# Nanobody variants against RuvC

Target, the bacterial crossover junction endodeoxyribonuclease RuvC: MKIIGIDPGFGRMGYAIVEKTGQKEKLIEADCIQTKTGQKHEARLLQLGQSLETIIKKHKPQALAVEKLYFAKNQKTALAVAEARGVVLYLAGFYQLEVLEFSPLEIKMGLTGYGRADKNQIKKMLRLILKNNDLPKLDDATDAIAIALIGLSRAYPHLS

Starting nanobody (VHH, 119 residues): QVQLQESGGGLVQSGGSLRLSCAASRNIFIFFVIGWYRQAPGNQRELVASILLIGFTSYVDSVKGRFTISRDIAENTVYLQMNSLNPEDTAVYYCKGVEAIGEEAYDYWGKGTQVTVSS

Backbone model:
Amino acid sequence: MKIIGIDPGFGRMGYAIVEKTGQKEKLIEADCIQTKTGQKHEARLLQLGQSLETIIKKHKPQALAVEKLYFAKNQKTALAVAEARGVVLYLAGFYQLEVLEFSPLEIKMGLTGYGRADKNQIKKMLRLILKNNDLPKLDDATDAIAIALIGLSRAYPHLS
Amino acid sequence: QVQLQESGGGLVQSGGSLRLSCAASRNIFIFFVIGWYRQAPGNQRELVASILLIGFTSYVDSVKGRFTISRDIAENTVYLQMNSLNPEDTAVYYCKGVEAIGEEAYDYWGKGTQVTVSS
Repeated sequence: MKIIGIDPGFGRMGYAIVEKTGQKEKLIEADCIQTKTGQKHEARLLQLGQSLETIIKKHKPQALAVEKLYFAKNQKTALAVAEARGVVLYLAGFYQLEVLEFSPLEIKMGLTGYGRADKNQIKKMLRLILKNNDLPKLDDATDAIAIALIGLSRAYPHLS
Repeated sequence: QVQLQESGGGLVQSGGSLRLSCAASRNIFIFFVIGWYRQAPGNQRELVASILLIGFTSYVDSVKGRFTISRDIAENTVYLQMNSLNPEDTAVYYCKGVEAIGEEAYDYWGKGTQVTVSS
């Protein structure tokens, strides 16, 4: 069972590929897709989509896990992230990936048992769960790992 | 409405073992965390062991190496294997499941099962 986790973002989008074989979870790849500042908005969305499509075709995941958007503060930033998320969902539809969505609370609760876990607590749990895997330095990639692991746990019994 | 039901409590001599069961009326994967708690007379209820949706387990120091939490997905049941019991483990043991939906969390408690360890 292989799943891609997405931390949606316009300028920088985190992704992670995780796989479960029997009782063993492993991190296959995690990084960020970055778009070039100064390009037209539609060109940046295209770059993001092309990069993500390449990752999907390389790894051939069965499902895509993505964080739900809960916005209240910065409308301009929220719209750009929603557009990037729209590209992600389009590709999930095109490649027939099962889509799983999680709130920040669900991700924190599922990884730590506490709905108010901070980033250091989440990173500590990721190291423990993945057993000696090096975590990426960028928070967006690490957040994508968290999303992917929760998605894998929820999807694995259903798909098996 | 999800129901949790504990079983397997009883009287045991010091050094003995018990296995507690917590059966869920629905698929246990609705819970992002399941925990065993205990309450001795005159004390507050305290966490003993937990298992996360992802399968990771945690224990309080006083039971590490002696207690093991596990789950059987096919039976919708979570277990607490208790070994090397001592009188300080005497308590009512409760199973709790936590469901998270969106930004809200909901706790579900079992009725409890008595564990008594004689010296």

The site was mostly helical, taking in target residues P104–E106, M109–T112, M125, L128, I129, L149, I150, S153, R154 and P157. The target's strands added E25 and F102, and its loops Y70, S103 and G113. Numbering is sequential along each chain, without an antibody scheme.

All structures and binding effects here were computed, not measured. Each variant carried nanobody mutations and was compared with the parent, the best design up to that point.

## 1. F32Y

With F32Y, predicted affinity increased. This CDR1 ring still lay against target E106, M109, G110 and R154, and now also hydrogen-bonded to R154. The added hydroxyl probably suited the charged residues flanking the ring. The variant became the parent.

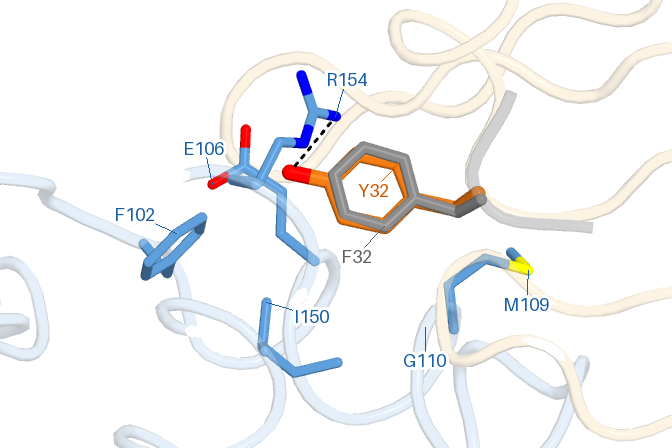
F32Y near target E106, M109, G110 and R154, with the old side chain gray, the new one orange and target residues blue. Each close-up shows one of several predicted models, with close polar atoms joined by dashes; the description keeps to bonds found in a majority of the models.

## 2. Y32I+L53G

The computed verdict on Y32I+L53G was much weaker binding. I32 kept target M109 and G110 but lost E106 and R154, while G53 in CDR2 only grazed S153, where leucine had packed. Both mutations removed bulk, probably loosening the fit. The parent stayed.

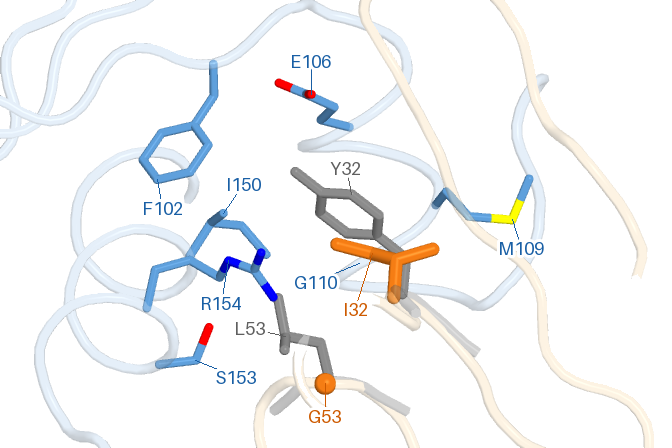
Y32I+L53G near target E106, M109, G110, S153 and R154.

## 3. Y32I+E103Q

Incorporating Y32I+E103Q sharply reduced predicted affinity, and the pair was dropped. I32 reached only target M109. In CDR3, Q103 retained target Y70 but lacked glutamate's hydrogen bonds to S103 and the L105 backbone. Loss of the tyrosine, shared with variant 2, was the likelier cause.

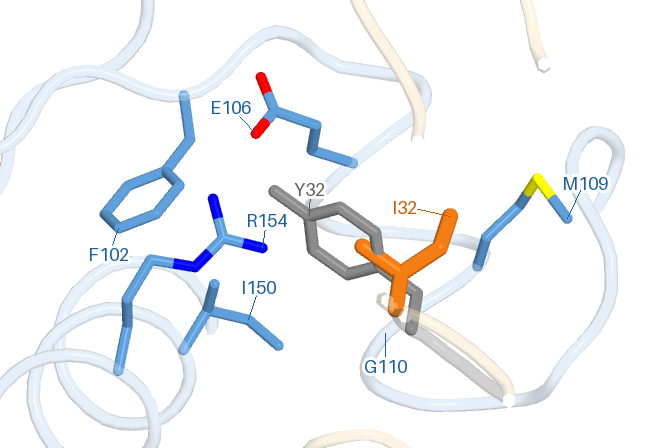
Y32I near target E106, M109, G110 and R154.

## 4. G102F+E104D

Against G102F+E104D, the parent remained by far the better predicted binder. The new phenylalanine met target Y70, but its backbone lost the bond to E106, and neighboring nanobody E103 lost its hydrogen bonds. Position 104 stayed marginal. Replacing a flexible glycine may have strained CDR3, though neither mutation was tried alone.

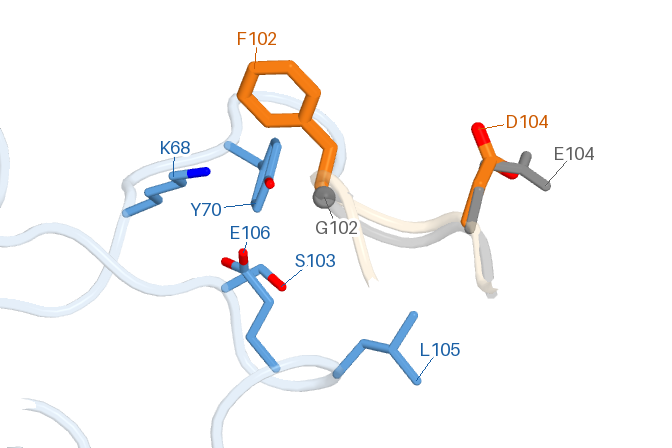
G102F+E104D near target Y70, S103, L105 and E106.

## 5. I30A

In predicted binding, I30A was on par with the parent and was not adopted. Either side chain only brushed target R154, so trimming this CDR1 residue presumably cost little. Target E106 gained a hydrogen bond from nanobody Y32 and lost one from the G102 backbone.

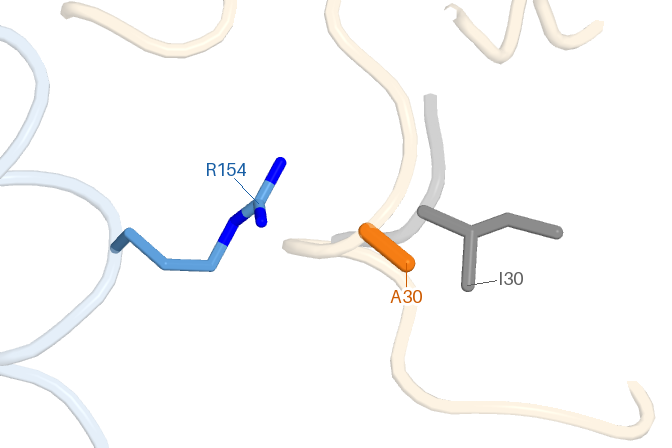
I30A beside target R154.

## 6. I30L+V33K

With I30L+V33K, modelled affinity fell, so the parent stood. L30 gained packing and a backbone hydrogen bond with target R154, while Y32 stopped packing there. Valine 33 had rested on target M109 and G113, whereas lysine hardly reached G113. A long, charged side chain plausibly fitted this nonpolar spot poorly.

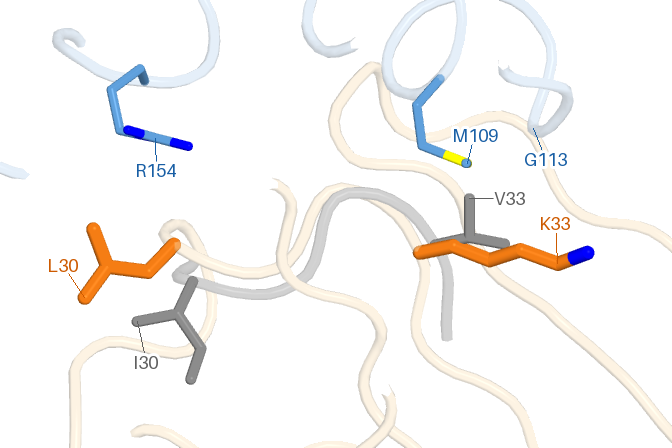
I30L+V33K near target M109, G113 and R154.

## 7. Y32R+V98L

The prediction for Y32R+V98L was far weaker binding, and the pair was discarded. No reliable pose emerged, leaving the new contacts unknown. Arginine might have been repelled by target R154, or leucine might have crowded target M109, which V98 in CDR3 had touched.

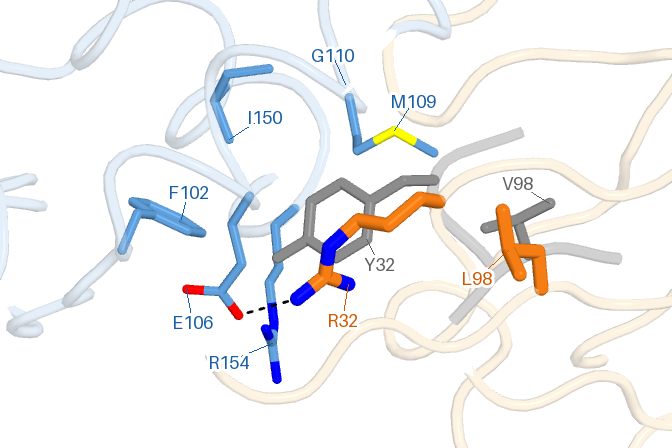
Y32R+V98L and the target region around E106, M109 and R154.

## 8. L52Q+G102L

Introducing L52Q+G102L greatly lowered predicted affinity, and neither mutation was kept. In the parent, L52 in CDR2 lay on target T112, and the G102 backbone bonded to target S103 and E106. The variant could not be placed with confidence, so contacts offered no explanation.

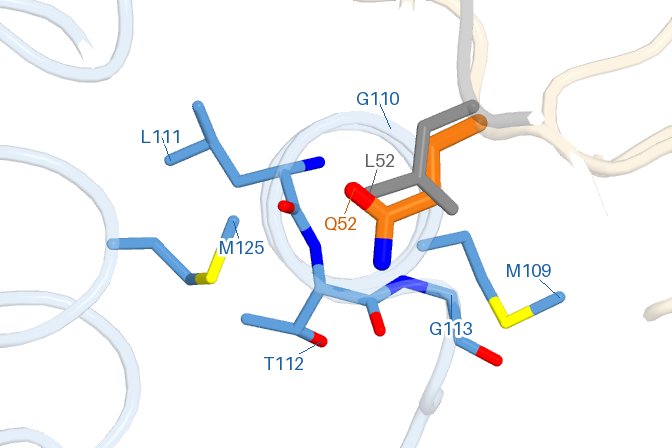
L52Q and the target region around L111, T112 and G113.

## 9. L52Y+L53V

The parent was predicted to outperform L52Y+L53V and was retained. Y52 extended leucine's contact with target T112 to L111 and M125, and hydrogen-bonded to the T112 backbone. V53 touched target G110 in place of S153. These seemingly richer contacts did not explain the decline.

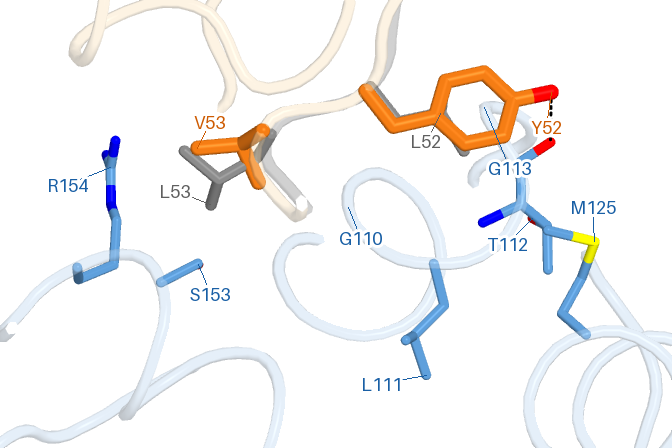
L52Y+L53V near target G110, L111, T112, M125 and S153.

## 10. L53I+F56S

As a binder, L53I+F56S was predicted to roughly match the parent, which stayed. I53 shifted from target S153 to G110 and R154. S56 gave up the ring's packing on target M125 and L128. Either that CDR2 ring contributed little or the isoleucine compensated.

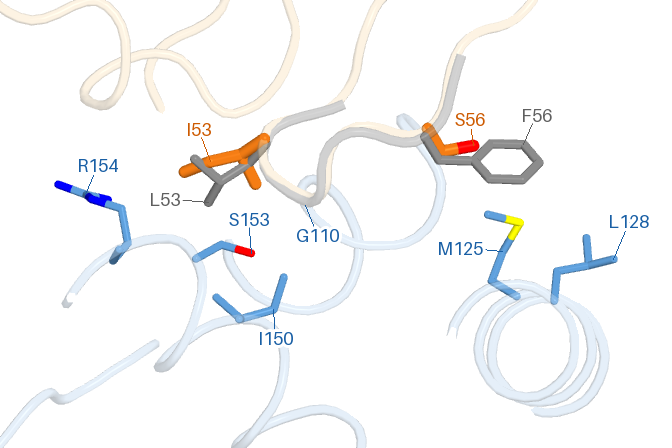
L53I+F56S near target G110, M125, L128, S153 and R154.

## 11. F29S+L52H

With F29S+L52H, computed affinity dropped steeply, and the pair was set aside. S29 in CDR1 kept its backbone bond to target R154 but lost the ring's contact with P157. H52 bonded to the target L111 backbone and touched T112 and G113, while nanobody Y32 lost its bond to R154. The new polar contact apparently did not offset these losses.

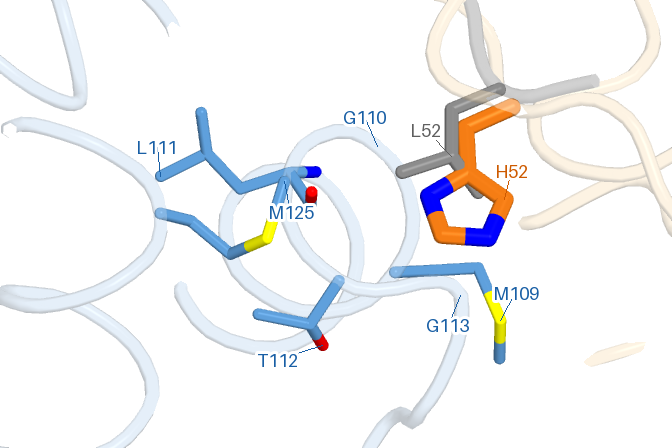
L52H near target L111, T112 and G113.

## 12. Y32K+A105T

The modelled verdict on Y32K+A105T was greatly reduced binding, leaving the parent in place. K32 still lay along target E106, M109 and G110, but put a positive charge near R154 where tyrosine had hydrogen-bonded, probably causing repulsion. T105 in CDR3 packed against target L105, while nanobody F29 and E103 lost their hydrogen bonds.

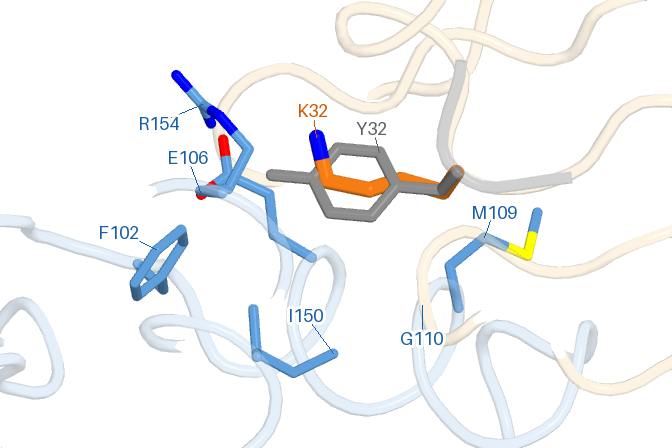
Y32K near target E106, M109, G110 and R154.

## 13. I30R+I101H

Incorporating I30R+I101H boosted predicted affinity, making this the new parent. Position 30 still only skimmed target R154, as position 101 in CDR3 did E106. Nanobody Y32 gained contact with target F102 and a bond to E106, which A100 and G102 released. The benefit may have been indirect, or come from replacing exposed hydrophobic side chains with polar ones; neither mutation was isolated.

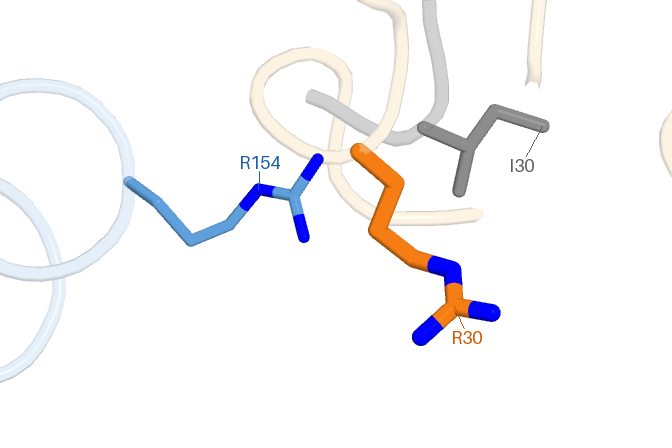
I30R beside target R154.

## 14. E103D

E103D was predicted to bind about as well as the parent and was not carried forward. The shorter aspartate scarcely reached target Y70 and L105, and lost the bonds to S103 and the L105 backbone. Those bonds therefore seemed to offer little net benefit.

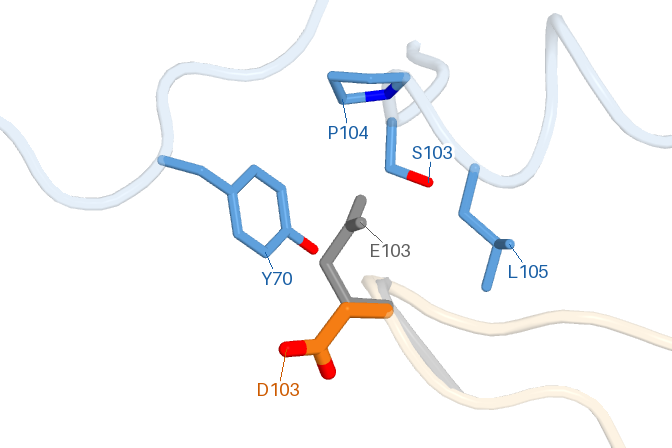
E103D near target Y70, S103 and L105.

## 15. Y32G+E103D

In predicted binding, Y32G+E103D was inferior to the parent, which was kept. G32 made only faint contact with target M109 and G110, losing F102, E106 and R154. D103 again fell short of target Y70 and L105. Since E103D alone had been neutral, the missing tyrosine probably accounted for the decline.

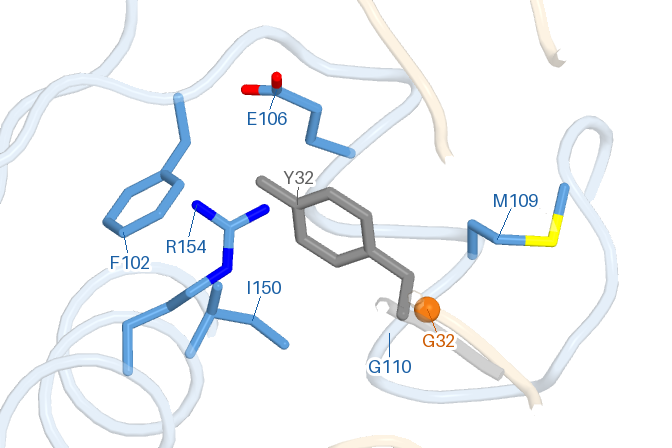
Y32G near target F102, E106, M109, G110 and R154.

## 16. I54V+E103M

With I54V+E103M, predicted affinity rose, and both mutations were kept. V54 in CDR2 held on to target L111 and I129 and added G110. M103 gave up glutamate's hydrogen bonds and lay against target Y70, P104 and L105. A flexible, nonpolar side chain plausibly suited that hydrophobic patch, though the gain could not be assigned to either mutation.

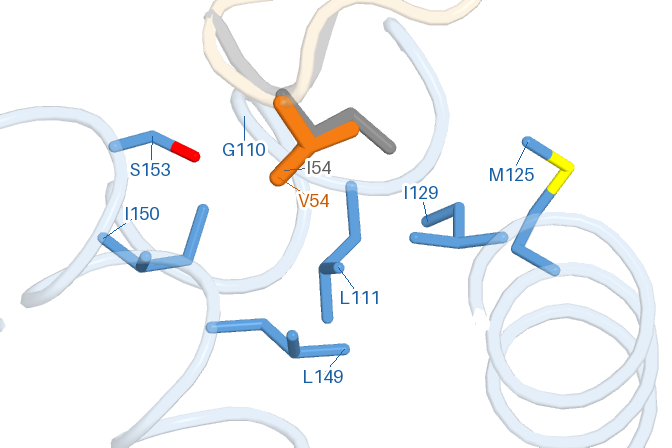
I54V near target G110, L111 and I129.

## Final design

Variant 16 was the best overall, carrying I30R+F32Y+I54V+I101H+E103M. It was predicted to bind far better than the starting nanobody, with a confidently modelled interface.

Final sequence: QVQLQESGGGLVQSGGSLRLSCAASRNIFRFYVIGWYRQAPGNQRELVASILLVGFTSYVDSVKGRFTISRDIAENTVYLQMNSLNPEDTAVYYCKGVEAHGMEAYDYWGKGTQVTVSS

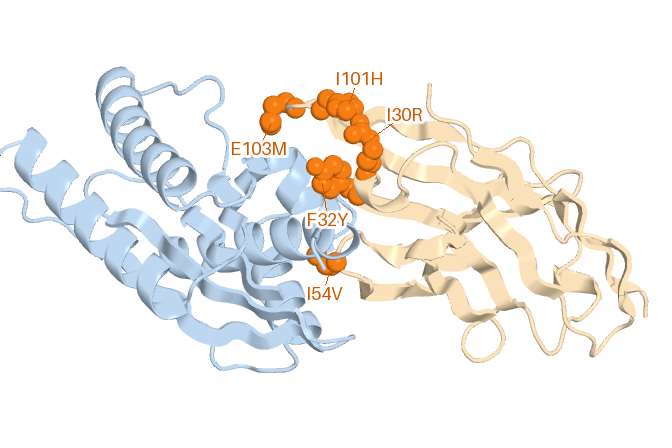
The final complex, with the target pale blue, the nanobody pale orange and side chains that differ from the start as orange spheres.

## What the target wants

The predictions favored tyrosine at nanobody position 32, with its ring over target M109 and G110 and hydrogen bonds to E106 and R154. F32Y was the only improvement traced to a single mutation. Every variant with isoleucine, glycine, lysine or arginine there fared worse, although each carried a second mutation.

Around it, the favored interface was largely nonpolar: nanobody F29 on target P157, V33 and V98 on M109, L52 on T112, L53 on I150 and S153, V54 on L111 and I129, and M103 on Y70, P104 and L105. Position 103 did not appear to need hydrogen bonds. Peripheral positions 30 and 101 accepted polar side chains, and F56 could become serine alongside L53I.

On evidence from paired mutations, the predictions argued against bulky residues in place of G102, polar or aromatic replacements for L52, positive charge at 32 or 33, and very small side chains at 29 or 53.